The surface this nanobody covers is a patch of loops and strands beside a helix, mixing charged side chains, exposed backbone and hydrophobic spots. It belongs to a protein-glutamate methylesterase from Thermoanaerobacteraceae.

Target: MKNKCIVLIGSSTGGPRALEYLLSSLPENIGVPFIVVQHMPQKFTSLMAERLDIKCKIKVKEAEDGEVVRSDVAYITPGDKHLLLVKEGDEVKIKLLEQFDSIYKPSIDATFISASKLDSCIIAVILTGMGSDGSKGIRFLKEKKAFIISQDVESSIAKGMPYSAIKTGLVDKILPLDKIPQEIIEKVREFYGNQSIY

Starting binder: DVQLVESGGGVVQPGGSLRLSCVASGYIFKDFSMGWYRQAPGKEREKVAHISTGGFARYADSAKGRFTISRDESKNTVYLQMNSLRPEDTAAYYCRAQRGLGLKSYWGQGTLVTVSS

This is the structural model for those sequences.
Amino acid sequence: MKNKCIVLIGSSTGGPRALEYLLSSLPENIGVPFIVVQHMPQKFTSLMAERLDIKCKIKVKEAEDGEVVRSDVAYITPGDKHLLLVKEGDEVKIKLLEQFDSIYKPSIDATFISASKLDSCIIAVILTGMGSDGSKGIRFLKEKKAFIISQDVESSIAKGMPYSAIKTGLVDKILPLDKIPQEIIEKVREFYGNQSIY
Amino acid sequence: DVQLVESGGGVVQPGGSLRLSCVASGYIFKDFSMGWYRQAPGKEREKVAHISTGGFARYADSAKGRFTISRDESKNTVYLQMNSLRPEDTAAYYCRAQRGLGLKSYWGQGTLVTVSS
Repeated sequence: MKNKCIVLIGSSTGGPRALEYLLSSLPENIGVPFIVVQHMPQKFTSLMAERLDIKCKIKVKEAEDGEVVRSDVAYITPGDKHLLLVKEGDEVKIKLLEQFDSIYKPSIDATFISASKLDSCIIAVILTGMGSDGSKGIRFLKEKKAFIISQDVESSIAKGMPYSAIKTGLVDKILPLDKIPQEIIEKVREFYGNQSIY
Repeated sequence: DVQLVESGGGVVQPGGSLRLSCVASGYIFKDFSMGWYRQAPGKEREKVAHISTGGFARYADSAKGRFTISRDESKNTVYLQMNSLRPEDTAAYYCRAQRGLGLKSYWGQGTLVTVSS
């Protein structure tokens, strides 16, 4: 089976509202998985996943160690873990770690760097947040021709993460929050339009 | 091509149950999300239930709590268990297979469900 496209989303301050808007705007048959890294304590990531699951057409769940990444699911990184994407055979699996070289837990960079080692098409999205987590990971992803979207500063509740991502010079599109779902949909259509169905 | 063949329709009294089946052929079933739709006489076709490639189900409000969609990968089959049937559930029921945005979806020929005394 050919590699599938994977959407990565990193967020922090203001992220839960931004994630709700983005994920609830997606159709049930989007055809790709979403990996979400929200800077949030462990007590709240499972609750956020449950709330989003009610509001979204795609499945939203907290990620479990060792599970296969499936299309039409958004996987929320548990607040006390780091999430790595690992290729095993023809599948991409989730690996949850206690420790990673980062002051953030969960680390957006950890997930982005792990995804850069895959053969998959990657769309990465940086949303509102404080700090600069994700900007290191963008450099790794861009070497593999990932498509990088940053929320614009004007629509971000917290400007740090979008600003840091934009300053890398590696972001392909800078968009207000309300335009990001359609951009993701268009990029997914382009990927499937170029892919053989045989 | 994908071929979808529905079965299990029939006539049942209000409050009764039916189980619809849809057997898929021609493609790798695991790559498709599957859905059940229905069309009553003079009405638009409407979604009843959907199940993702990973087995996660969603339901229309009219079906919640009464209908259950499931899939069996070993048999390339999707099911719709319909309980507590009402006259307004009378319709032709269609199976649909989908594989992401921009790709062709496939429809079955339908199976008729009639709920009446």

Numbering runs sequentially along each chain, without an antibody scheme. Every structure and effect on binding here is computed, not measured. Each round alters the binder, starting from the best design so far.

Problem: Where does L to V at position 101, in CDR3, stand against the starting design?

Solution: Ahead in predicted binding, so it is kept. Valine preserves the backbone hydrogen bond to target N29 and the contact with I30, while trading P27 and I185 for V188 and R189. The shorter, branched side chain may sit more comfortably against this helix.

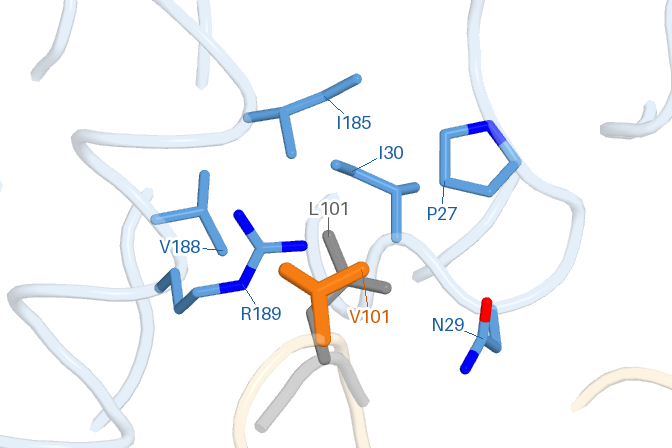
L to V at 101, old side chain gray and new orange, with target N29, I30, V188 and R189 in blue. These views use one predicted model apiece and draw its polar contacts as dashes; the text follows the consensus of the predictions, so the two can differ.

Problem: Are S to G at position 33, G to S at 54, G to L at 100 and V to I at 101 together harmful or helpful?

Solution: Harmful, by prediction. Binder S54 hydrogen-bonds to target S71's backbone, and I101 adds target P27 and I185. Binder L100 meets target Y192 while binder L103 loses it, so the leucines may compete, but no single change can be blamed.

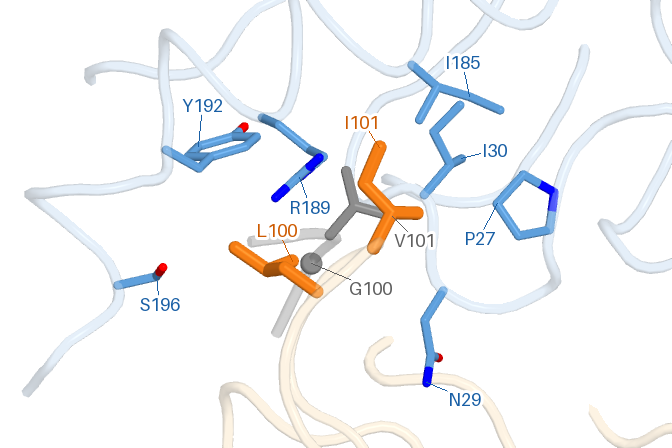
V to I at 101 and G to L at 100, with target I30, I185 and Y192.

Problem: Is binding better after G to A at position 54, in CDR2, or not?

Solution: Better, the model says, and alanine stays. Glycine only grazes target R70, whereas the added methyl rests against it, probably filling a small gap.

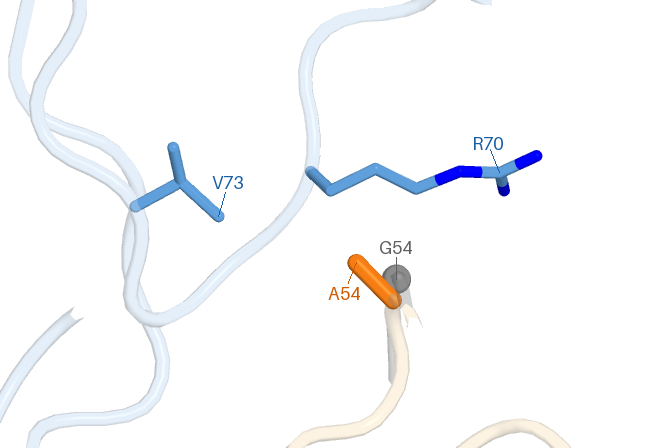
G to A at 54, with target R70 and V73.

Problem: Where do F to Y at position 56, R to K at 58, R to G at 99 and V to L at 101 leave the design?

Solution: Behind the best design so far, as modelled. Binder Y56 keeps phenylalanine's partners, and L101 adds target I185. Binder K58 retains the salt bridge to target D53 but drops the bond to K57's backbone, and binder Q98 leaves target N29. Either loss could matter.

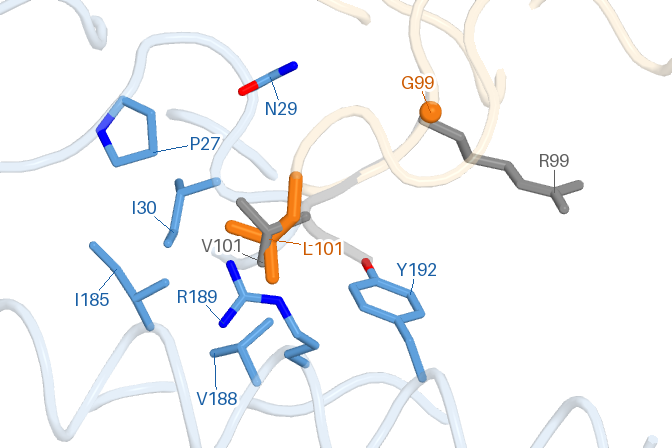
V to L at 101 and R to G at 99, with target N29, I185 and Y192.

Problem: Is R to M at position 58, in CDR2, harmful or helpful?

Solution: Very harmful in the prediction, which cannot place the binder reliably. Arginine pairs with target D53 and hydrogen-bonds to the backbone of D53, C56, K57 and I58. Methionine offers neither charge nor side-chain donors, a likely cause.

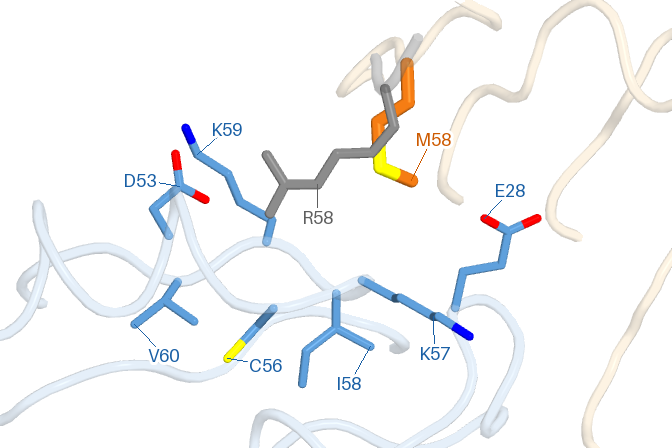
R to M at 58, with target D53, C56, K57 and I58.

Problem: Is binding better after R to F at position 58, or not?

Solution: No, it is predicted to be far worse, again without a dependable pose. An aromatic ring apparently cannot replace arginine's polar bonds either.

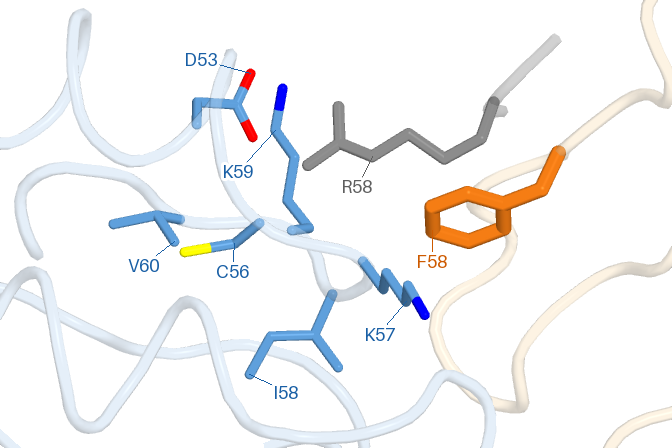
R to F at 58, with target D53, C56, K57 and I58.

Problem: Where do S to F at position 52, F to Y at 56, Q to R at 98 and L to A at 103 put the design?

Solution: Ahead in predicted binding, and all are carried forward. Binder F52 lies against target E28, N29 and D72, where serine had no lasting contact. Binder Y56, now carrying a hydroxyl, bonds to the backbone of target K59 and D72. Binder A103 still meets target Y192, while R98 only brushes target N29.

Elsewhere, binder K30 pairs with target E91 and binder R99 bonds to target N3 and Y192, though binder H50 loses its hold on target E28. Credit belongs to the set, since Y56 also appeared in a losing combination.

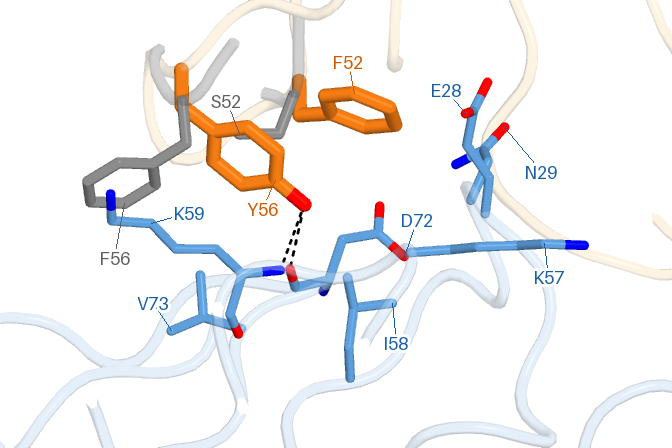
F to Y at 56 and S to F at 52, with target E28, N29, K59 and D72.

Problem: Are H to T at position 50, F to N at 52, R to F at 99 and G to A at 100 harmful or helpful?

Solution: Together, very harmful by computation. Binder N52 bonds to the backbone of target E28 and K57, and F99 moves from target N3 to K4. However, binder Y56 loses its backbone bonds and A54 leaves target R70. The new contacts seem a poor exchange for that CDR2 arrangement.

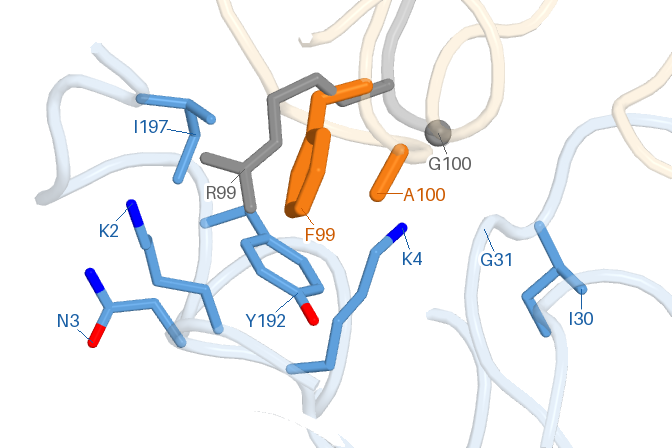
R to F at 99 and G to A at 100, with target N3, K4 and Y192.

Problem: Is binding better after Y to L at position 106, in CDR3, or not?

Solution: No better, just about unchanged in the model, so tyrosine stays. Leucine reaches target Y198, where tyrosine had no steady partner, but losses elsewhere, including binder K30's salt bridge, may cancel the gain.

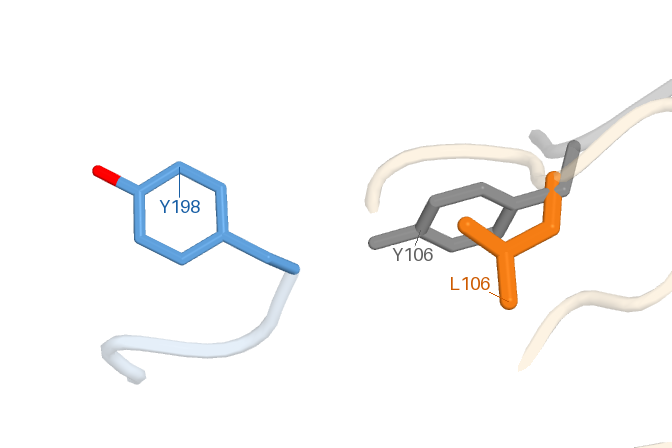
Y to L at 106, with target Y198.

Problem: Where does G to D at position 102, in CDR3, stand?

Solution: Far behind, by prediction. Glycine skims target R189 and Y192, while aspartate finds no stable partner despite the nearby arginine. The binder shifts, and its Y56 loses the bond to target K59. Perhaps this turn needs glycine's flexibility or small size.

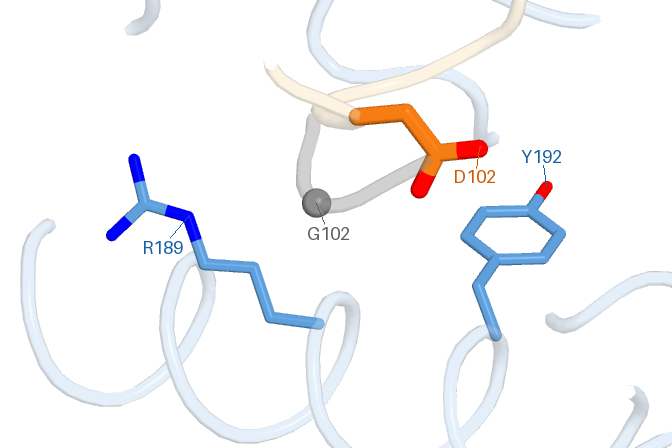
G to D at 102, with target R189 and Y192.

Problem: Is Y to R at position 56 harmful or helpful?

Solution: Very harmful, as computed. Arginine abandons target K59 and D72 for a salt bridge with D53 and a bond to K57's backbone. Binder F52 leaves target D72, and A54 leaves R70. The ring probably helps seat CDR2 in a way that new salt bridges cannot.

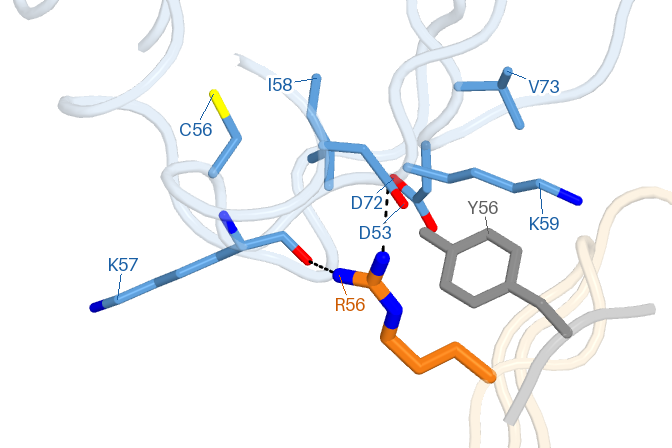
Y to R at 56, with target D53, K57, K59 and D72.

Problem: Is binding better after S to R at position 33, T to V at 53, G to I at 100 and G to A at 102, or not?

Solution: No, the prediction is far worse, with no trustworthy placement. The original residues all touch the target only lightly, so lost contacts explain little. Replacing both glycines might crowd or stiffen CDR3.

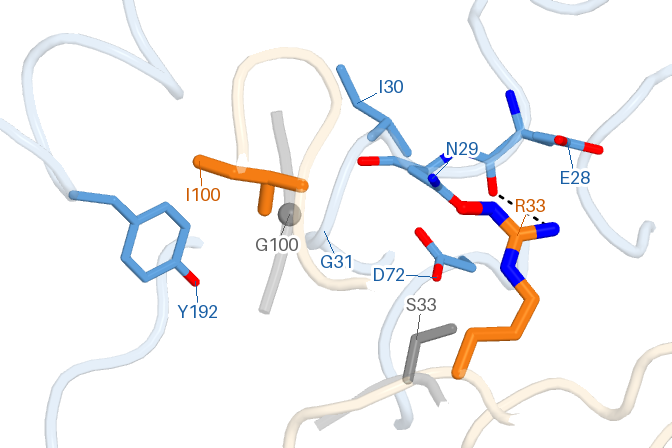
G to I at 100 and S to R at 33, with target E28, N29, G31 and Y192.

Problem: Where does V to L at position 101 stand on its own?

Solution: About level in predicted binding, so valine remains. Leucine keeps the backbone bonds to target N29 and I30 and swaps V188 for I185. Valine's earlier advantage seems to depend on the surrounding design.

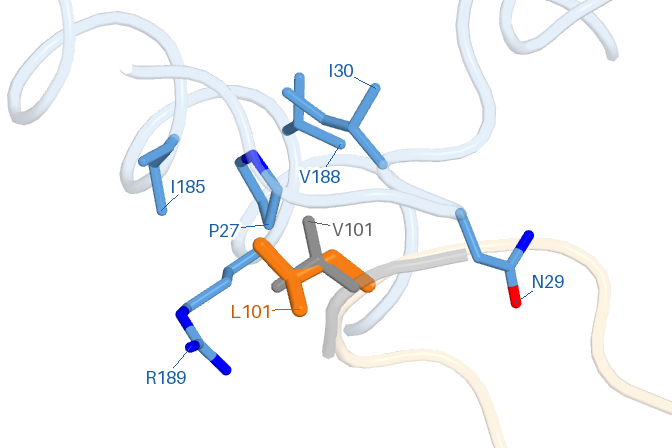
V to L at 101, with target N29, I30, I185 and V188.

Problem: Is R to D at position 58 harmful or helpful?

Solution: Very harmful, says the model, which settles on no reliable pose. Arginine by now only brushes the target, so its contacts do not explain the size of the drop. Aspartate may be repelled by target E28 and D53.

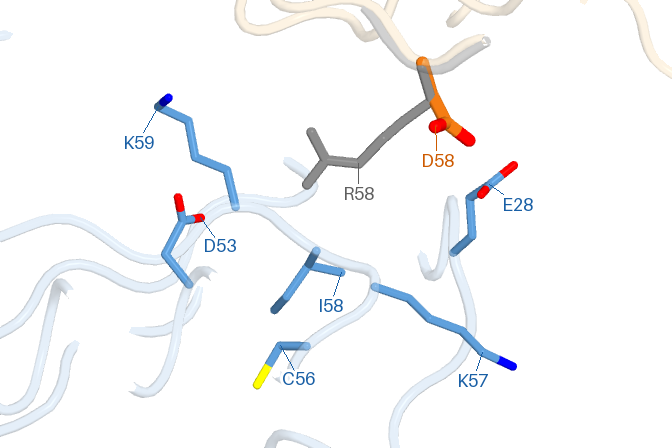
R to D at 58, overlaid on the earlier pose, with target E28, D53 and K57.

Problem: Is binding better after K to R at position 30, in CDR1, or not?

Solution: No, it is predicted to be much the same, and lysine stays. The salt bridge moves from target E91 to D90, suggesting that either positive side chain serves.

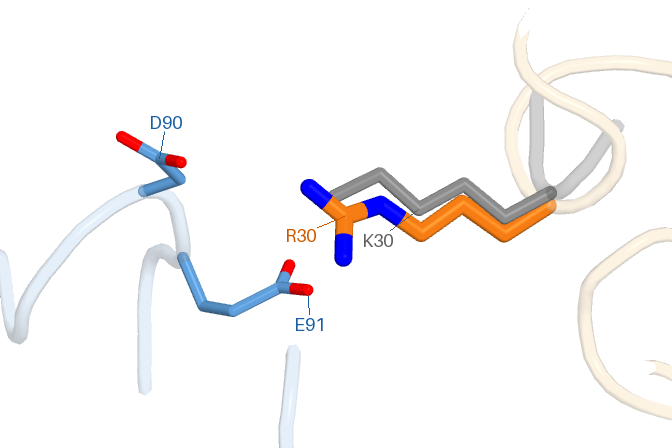
K to R at 30, with target D90 and E91.

Problem: Where does S to R at position 33, in CDR1, stand alone?

Solution: Roughly level, as modelled, so serine remains. Serine grazes target N29, while arginine hydrogen-bonds to it and pairs with E28. Weakened contacts at binder Y56 and R99 may offset this. By itself, then, this change does not account for its earlier combination's collapse.

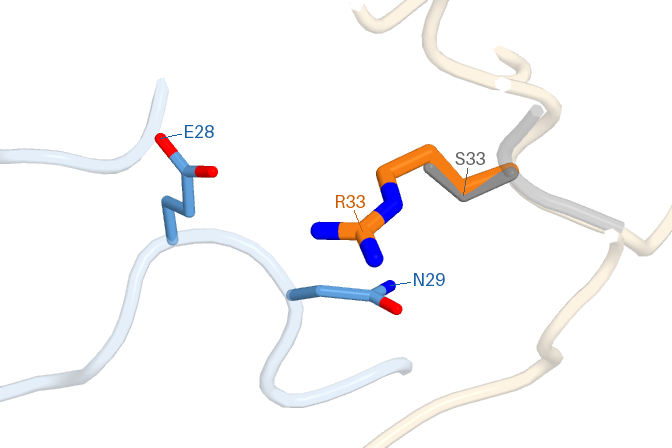
S to R at 33, with target E28 and N29.

Problem: Is A to Q at position 54 harmful or helpful?

Solution: Very harmful, by prediction. Glutamine keeps target R70 and adds V73, but binder Y56 loses its bonds to target K59 and D72. The longer side chain probably displaces the tyrosine.

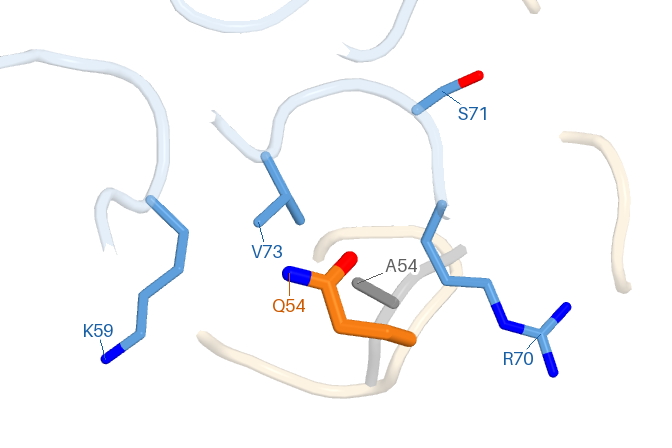
A to Q at 54, with target K59, R70 and V73.

The best design overall comes from round seven and is predicted to bind far better than the start. It carries F52, A54, Y56, R98, V101 and A103.

Final binder: DVQLVESGGGVVQPGGSLRLSCVASGYIFKDFSMGWYRQAPGKEREKVAHIFTAGYARYADSAKGRFTISRDESKNTVYLQMNSLRPEDTAAYYCRARRGVGAKSYWGQGTLVTVSS

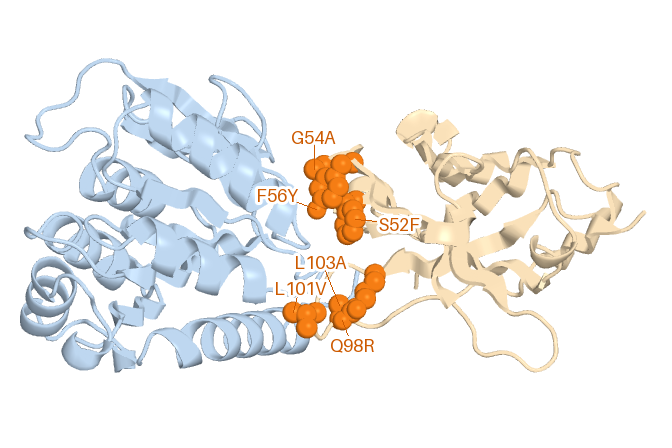
The final complex, target pale blue and binder pale orange, with changed side chains as orange spheres.

What does this target want? In CDR2, the predictions favor F52 against target E28, N29 and D72, a small alanine at 54 against target R70, and Y56 bonding to the backbone of target K59 and D72. In CDR3, they favor valine or leucine at 101, bonded through its backbone to target N29 and I30, with binder R99 and A103 at target Y192. Around the rim, binder K30, D31 and K47 pair with target E91, K4 and E28, respectively.

The predictions also favor keeping binder R58 and G102. They argue against hydrophobic or acidic residues at 58, aspartate at 102, glutamine at 54, and new contacts that cost the binder's Y56 its backbone bonds.